User: The target is a tetratricopeptide repeat protein from Xanthomonas: MTNFADVGAWLHGADMGELIQAKEALDRALQVKKDEDRIPALRVEACGLIVAYFRHGEEAKALEYLLQHHEEIAGEAICIRPVRLLQSEAEADLALRWW
The starting antibody Fv, numbered sequentially along each chain: VH: QVQLVQSGAEVKKPGSSVKVSCKASGGSLSRSVVSWVRQAPGQGLEWMGWIIPVYGTTNYAQKFQGRVIITADESSNTAYMELNSLKSEDTAVYYCAKKSLPSDIFGPPTPSEFEVIWGQGTMVTVSS VL: DIVLTQTPLSLPVSLGDQASISCRSSQSLLHLFGIQNLHWYLQKPGQSPKLLIYKASDRASGVPDRFSGSGSGTDFTLKISRVEAEDLGVYFCSQYSKEYGMTFGAGTKLELK

Predicted starting complex, target first:
């Protein structure tokens, strides 16, 4: 188990080159962790805007949702897209769409 | 229930910086999108950027990129907006506003997703 | 960029009048599934903006039914069936897009004649 105090001490003693290298390594590790946390999902889009997410395997629910709004979707570009979804990104997408 | 209380009015000289605070009470800012919007006297609203405190992610309007820094301190339940290299045209009332992150990312939207709570505003005057 | 153009910029009324405010978007804001990505705010003098209508037509909590929103795509309208003194102020339409960020119309000042 890594002692975080040891990380702090190392950072204080590191030169600029070491700090840059450490930041690059951290950025790579964070990206790997984000990719590991992605889950399969369905993203419903209309006119390039995210409308809703459905769980993997919920194609019928997504189609039922579209059917409920069939008069509103006539002639519009609609996609149900399989995606690899990160929870934090989805939360941001959904919170920001309705400002 | 949730209220956003902003720091008091400030008078600043050109070239200096200002840091406005936005403290939430009655609820947490952590799982929110917190936006900063300003309004110059007699003018409309101008979006500056947002932060999602729980993730520390930010997005800045292109006009303010490089001059604005938006941060949050979860321990004090407070968001901050810092605007650098102030000019007289930065004289405005600065507002924070928040929306909660959804509790469930799946399914259709719920009415609570449209609730926006605004702070009272902070007048920043930049004068020589 | 998405530009929201409001008309009129000033709307003098008498109490009890009907009022109609237009917001036109430079790009389609139509979101299918009963969702229009356009919102209306009211800002009373000396106060912060308050959400009035979301999704083009849905009233926010506590908003009286004399307010109604309509429209889709590029053309949106806010109507007030009987103007009351508490309705005076500046009305803004707004939208958010991930690509262009949040934008607002220039505002329509609803004021007494």
């Amino acid at each position: 188990m890594t002692n975080f105090a040891d990380v702090g001490a190392w950072l204080h003693g590191a030169d600029m080159g070491e700090l840059i290298q450490a930041k690059e390594a951290l950025d790579r590790a964070l990206q790997v962790k984000k990719d590991e946390d992605r889950i399969p999902a369905l993203r419903v889009e209309a006119c390039g805007l995210i409308v809703a997410y459905f769980r993997h395997g919920e194609e019928a629910k997504a189609l039922e949702y579209l059917l409920q709004h069939h008069e509103e979707i006539a002639g519009e570009a609609i996609c149900i897209r399989p995606v690899r979804l990160l929870q934090s990104e989805a939360e941001a997408d959904l919170a920001l769409r309705w400002w | 229930q949730v209220q956003l209380v902003q720091s008091g009015a400030e008078v600043k000289k050109p070239g200096s910086s200002v840091k406005v605070s936005c403290k939430a009470s009655g609820g947490s800012l952590s799982r929110s999108v917190v936006s900063w919007v300003r309004q110059a006297p007699g003018q409309g609203l101008e979006w500056m950027g947002w932060i999602i405190p729980v993730y520390g992610t930010t997005n800045y309007a292109q006009k303010f990129q490089g001059r604005v820094i938006i941060t949050a301190d979860e321990s004090s339940n407070t968001a901050y907006m810092e605007l650098n290299s102030l000019k007289s045209e930065d004289t405005a009332v600065y507002y924070c506003a928040k929306k909660s992150l959804p509790s469930d990312i799946f399914g259709p939207p719920t009415p609570s997703e449209f609730e926006v709570i605004w702070g009272q505003g902070t007048m920043v005057t930049v004068s020589s | 960029d998405i530009v929201l153009t409001q008309t009129p910029l000033s709307l003098p009324v008498s109490l009890g009048d009907q009022a109609s405010i237009s917001c036109r978007s430079s790009q389609s804001l139509l979101h299918l599934f009963g969702i229009q990505n356009l919102h209306w705010y009211l800002q009373k003098p000396g106060q912060s903006p308050k959400l009035l209508i979301y999704k083009a037509s849905d009233r926010a909590s506590g908003v009286p039914d004399r307010f109604s929103g309509s429209g889709s795509g590029t053309d949106f309208t806010l109507k007030i069936s009987r103007v009351e003194a508490e309705d005076l102020g500046v009305y803004f339409c707004s939208q958010y897009s991930k690509e262009y960020g949040m934008t607002f119309g220039a505002g329509t000042k609803l004021e007494l004649k």

Model: All structures and outcomes here are computed predictions, and none is measured.

User: What does heavy P111→V do?

Model: The design is about as likely to bind as the start, by the model, so the start remains the reference. Neither proline nor valine at this CDR-H3 position makes steady contact with the target, which probably explains the tolerance.

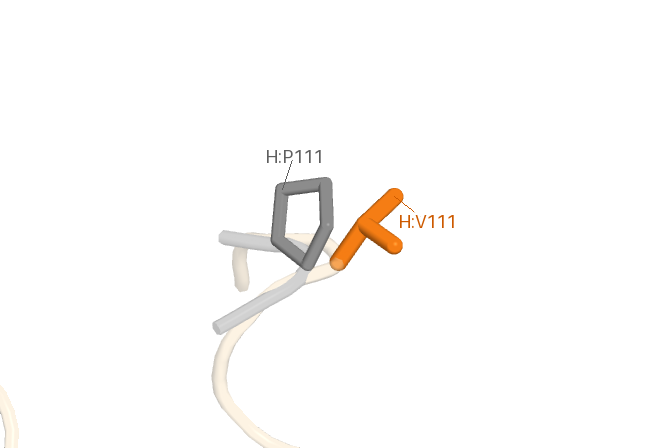
Heavy P111→V, with the old side chain gray and the new one orange; target residues, blue in close-ups, are too distant to appear. Only one of the repeated predictions is pictured each time, with dashes for its possible hydrogen bonds; only those that persist from model to model count as bonds in the text.

User: How about light N37→L?

Model: The predicted chance of binding holds steady, and the swap is not kept. In CDR-L1, asparagine only grazes target L49, R97 and W98. Leucine rests against W98, but light F33 loses a backbone hydrogen bond to target H69, and no net benefit appears.

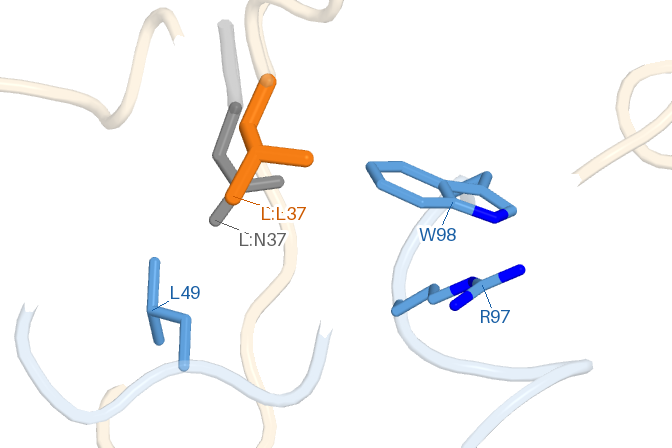
Light N37→L beside target L49, R97 and W98.

User: What happens with heavy I105→R + light F33→T + light N37→D?

Model: By the model, this design is far less likely to bind, and it is dropped. In the reference, heavy I105 lies against target Q87, A90, E91 and L94, while light F33 nestles among residues including target V51, Y65 and I73. Replacing two hydrophobic side chains and adding charges may disrupt that fit, but there is no reliable pose to show which swap matters.

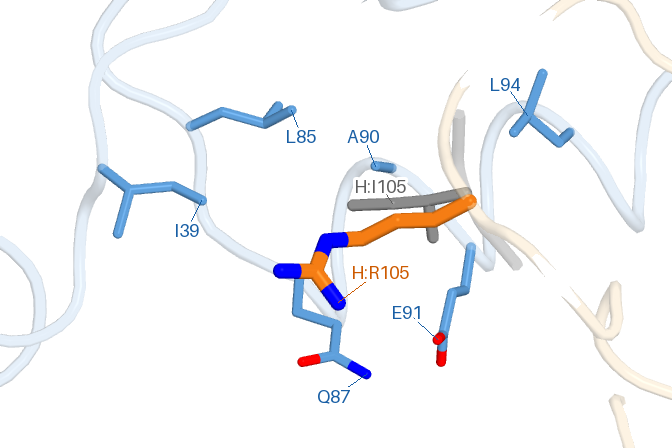
Heavy I105→R with target Q87, A90, E91 and L94.

User: And heavy F106→L + heavy G107→V + light Y96→N?

Model: Binding becomes far less likely in the prediction, so the reference stands. Heavy F106 ordinarily packs against target Y53, F54, R55 and L85, and heavy G107 hydrogen-bonds to Y53, backbone to backbone. Light Y96 touches target L96 and W99. The model cannot place this design with confidence, though a smaller side chain at 106 and a branched one replacing glycine could plausibly upset the loop's fit along the target strand.

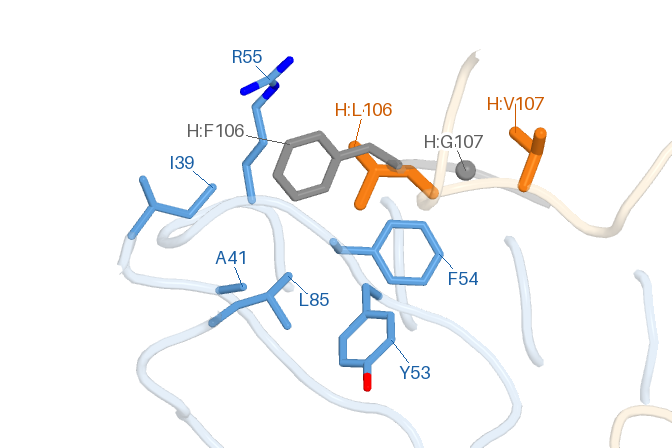
Heavy F106→L + G107→V near target Y53, F54, R55 and L85.

User: What about heavy F114→P?

Model: This design is more likely to bind, by the model, and becomes the reference. Phenylalanine packs against target W98, which proline only brushes, and the salt bridge from heavy E113 to target R97 disappears. Those contacts do not explain the gain. Proline may instead favor a useful shape for CDR-H3 by restricting its backbone.

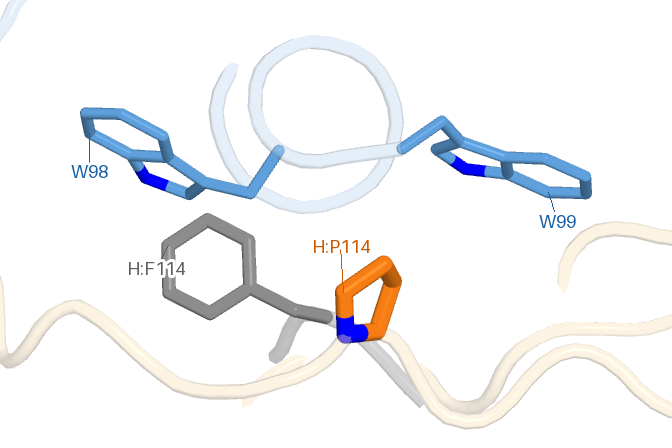
Heavy F114→P next to target W98 and W99.

User: How does heavy I105→F + heavy V116→L + light I35→S fare?

Model: The model makes it far less likely to bind, and it is set aside. Heavy F105 keeps the isoleucine's partners and adds target L85. However, heavy L116 loses valine's contact with target W99, and light S35 loses isoleucine's contact with target W98. Poorer packing around these two terminal tryptophans is a plausible cause, though no swap is isolated.

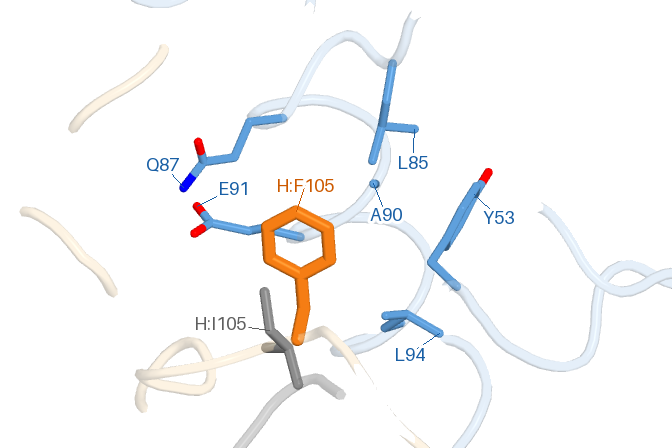
Heavy I105→F among target L85, Q87, A90, E91 and L94.

User: What comes of heavy K99→N + heavy P111→V + light N37→S + light L38→F?

Model: The design is more likely to bind, by the model, and all four swaps enter the reference. Heavy N99 still packs against target W99 but lacks lysine's hydrogen bond to the target A95 backbone. Light S37 skims target R97 and W99, while heavy V111 and light F38 make no steady contact. Nearby, heavy P109 gains target R97 and light I35 gains target L49. The loops may settle better, but no single swap can be credited.

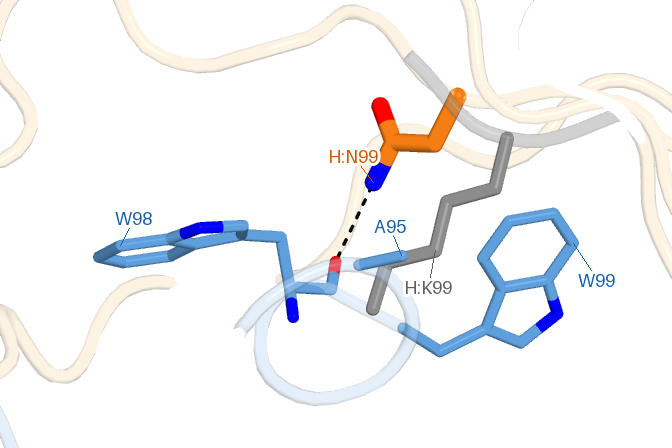
Heavy K99→N with target A95, W98 and W99.

User: And heavy P102→F + heavy G107→L + light Y96→A?

Model: Predicted binding is less likely, so none is kept. Heavy F102 reaches target W98, where proline only grazed target E91. Light A96 touches target W99 in place of tyrosine's partners, target L96 and R97. Heavy L107 loses glycine's backbone bond to target Y53, and heavy P108 slips off target F54. That loosened hold on the strand may contribute.

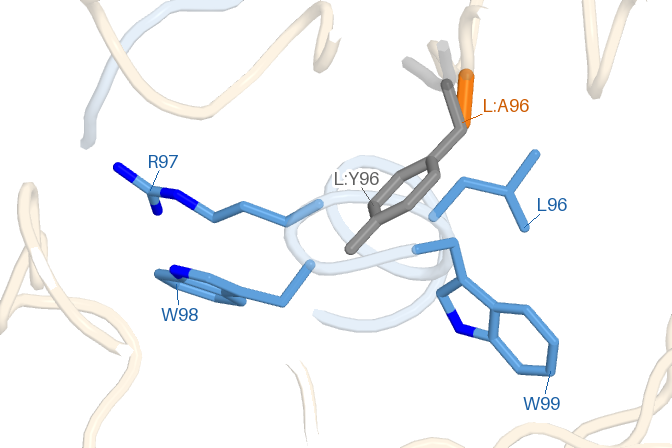
Light Y96→A near target L96, R97, W98 and W99.

User: What does heavy P102→L do alone?

Model: It leaves the design less likely to bind, by the model, and proline stays. Leucine gains packing on target L94, but heavy V33 loses target W99 and heavy P109 loses target R97. Both replacements at 102 add a contact in designs that fare worse, suggesting that proline's value lies in shaping the loop.

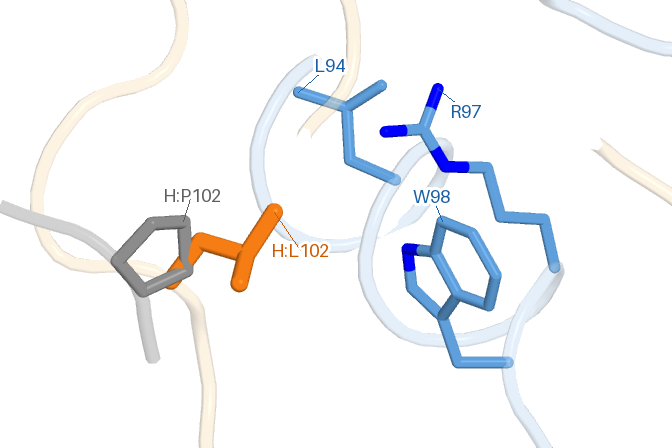
Heavy P102→L beside target L94, R97 and W98.

User: How about light L30→I?

Model: The modelled likelihood of binding is essentially unchanged, as is the reference. Leucine touches target C47 and E72, whereas isoleucine touches C47 and L49. Heavy-chain contacts shift in both directions, and this CDR-L1 position seems to accept either hydrophobic shape.

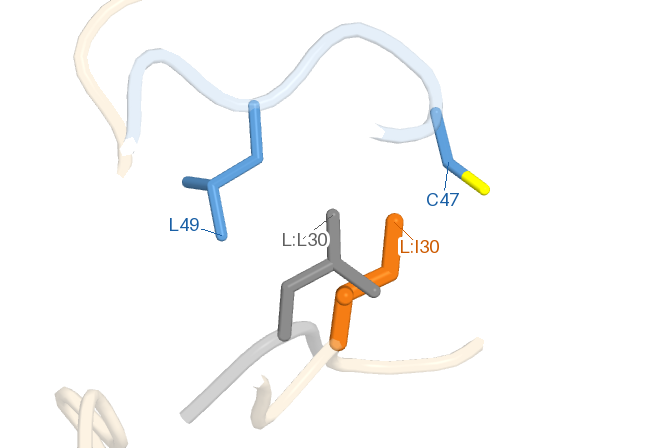
Light L30→I with target C47 and L49, the old binder laid onto the new pose.

User: What about heavy T57→D + heavy F106→T + light L32→F + light Y96→I?

Model: This combination is far less likely to bind, by the model, and is discarded. In the reference, heavy T57 hardly reaches target A92, light L32 packs and hydrogen-bonds with target E72, and light Y96 meets target L96 and R97. Heavy F106 fills a site formed by target I39, Y53, F54, R55 and L85. Threonine may be too small there, but four swaps and no dependable pose leave the cause open.

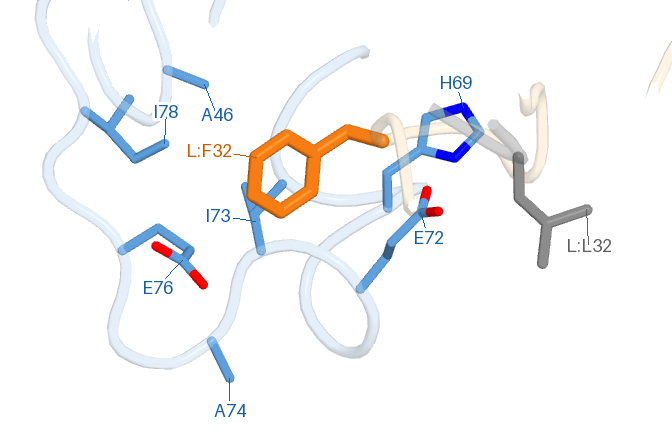
Light L32→F near target H69, E72 and I73, the variant laid onto the earlier design's pose.

User: And heavy T110→S + light F33→R + light Y96→N?

Model: By the model, the design is more likely to bind, and it takes over as the reference. Light N96 keeps target L96 and adds a hydrogen bond to the target W99 backbone, something its small amide suits. Heavy S110 gives up a faint touch on target W98, and light R33 loses all of phenylalanine's steady contacts. Heavy P109 picks up target V51 and light L32 picks up target H69, perhaps compensating. Credit belongs to the set, but light F33 is evidently replaceable here, and light Y96→N need not be the cause of the earlier setback involving it.

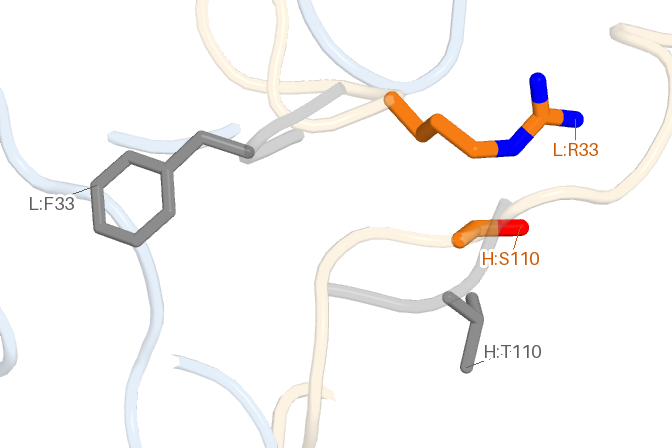
Light F33→R + heavy T110→S, the old binder laid onto the new pose, with no target residue close enough to draw.

User: What does light L29→W do?

Model: The design is neither more nor less likely to bind, by the model, and leucine is retained. It has no steady target contact, while the larger tryptophan reaches target L49. That extra contact seems too peripheral to matter.

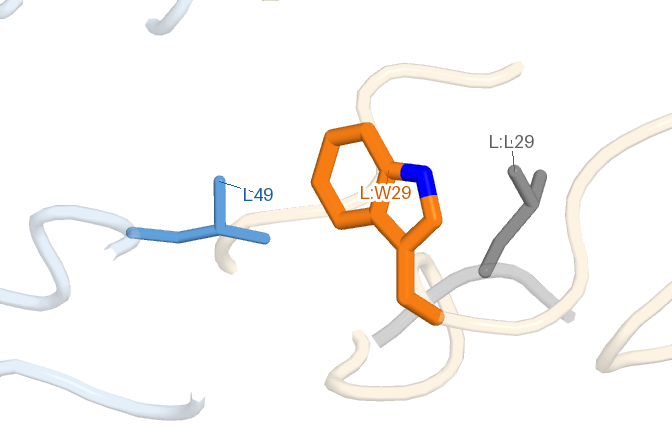
Light L29→W beside target L49.

User: What happens with heavy F106→E?

Model: The predicted chance of binding falls sharply, and the swap is rejected. Glutamate forms a salt bridge with target R55 but loses the ring's packing on target I39, Y53, F54 and L85. It also brings negative charge close to target E58. This single swap suggests that the site needs hydrophobic bulk more than a charge partner, consistent with the poor designs carrying the smaller leucine or threonine.

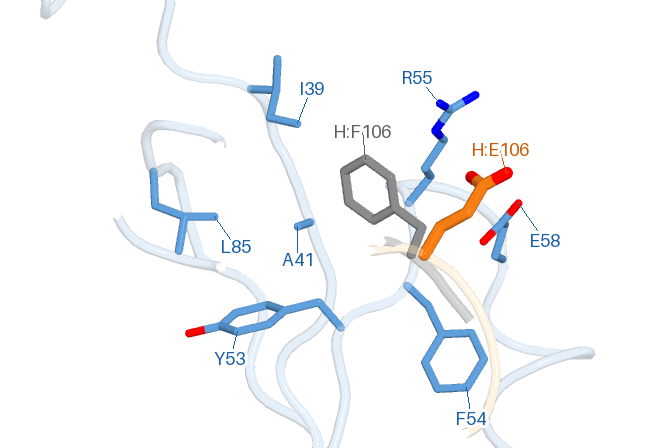
Heavy F106→E among target I39, Y53, F54, R55, E58 and L85.

User: How does heavy K98→Y + heavy D104→A + heavy P109→L + light I35→V fare?

Model: It is less likely to bind, by the model, and the reference holds. Heavy Y98, like lysine, scarcely meets target W99. Heavy A104 forfeits aspartate's salt bridge to target R55, and heavy L109 moves from target V51 and Y65 to L94 and R97. Light V35 adds packing on target L49 and a backbone bond to target R97. The CDR-H3 losses may outweigh those gains, though the effects cannot be separated.

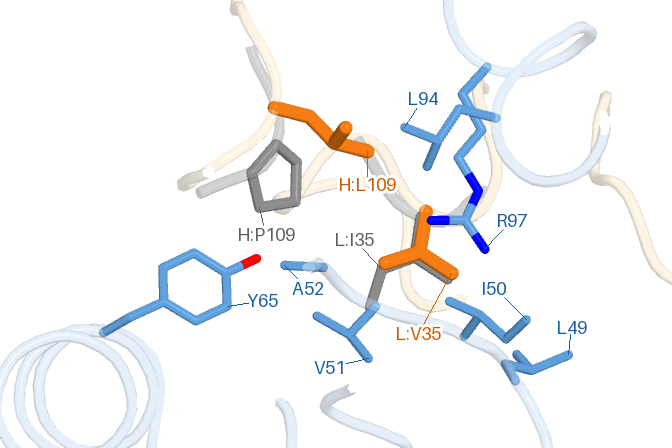
Light I35→V + heavy P109→L near target L49, V51, Y65, L94 and R97.

User: Which design is best overall?

Model: The one carrying heavy K99→N + T110→S + P111→V + F114→P and light F33→R + N37→S + L38→F + Y96→N. By the model, it is far more likely to bind than the start, and its interface is predicted with confidence.

Its sequence: VH: QVQLVQSGAEVKKPGSSVKVSCKASGGSLSRSVVSWVRQAPGQGLEWMGWIIPVYGTTNYAQKFQGRVIITADESSNTAYMELNSLKSEDTAVYYCAKNSLPSDIFGPPSVSEPEVIWGQGTMVTVSS VL: DIVLTQTPLSLPVSLGDQASISCRSSQSLLHLRGIQSFHWYLQKPGQSPKLLIYKASDRASGVPDRFSGSGSGTDFTLKISRVEAEDLGVYFCSQNSKEYGMTFGAGTKLELK

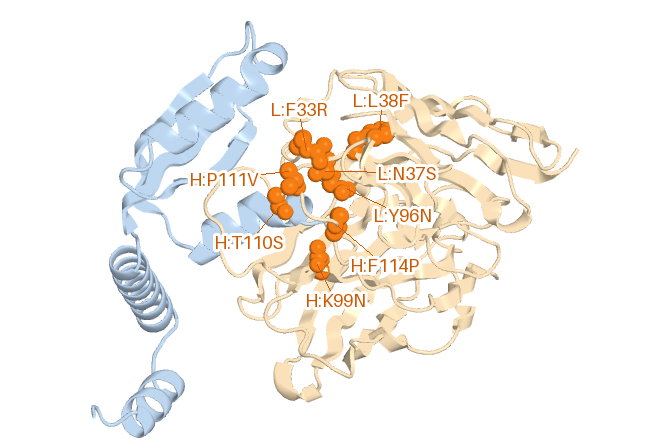
The whole final complex, with the target pale blue, the binder pale orange and side chains that differ from the start as orange spheres.

User: What does this target want from a binder?

Model: The predictions favor an aromatic ring at heavy 106, set among target I39, Y53, F54, R55 and L85. Beside it, heavy D104 pairs with target R55 and heavy G107 bonds to the target Y53 backbone, though neither is tested alone. Prolines are favored at heavy 102 and 114, probably for loop shape.

Around target L96, W98 and W99, the best design combines hydrophobic packing, from heavy W50, L101, I105 and V116 and light M102, with backbone hydrogen bonds from heavy N99 and light H39 and N96. Light L32 and I35 cover the nonpolar surface near target I73 and V51, while heavy R31 and light K98 supply positive partners for target E91 and D93.

The predictions argue against an acidic residue at heavy 106 or leucine at heavy 102 and, less firmly, against shrinking heavy 106 or adding bulk at heavy 107. Extra hydrophobic contact at light 29 or 37 brings no predicted gain.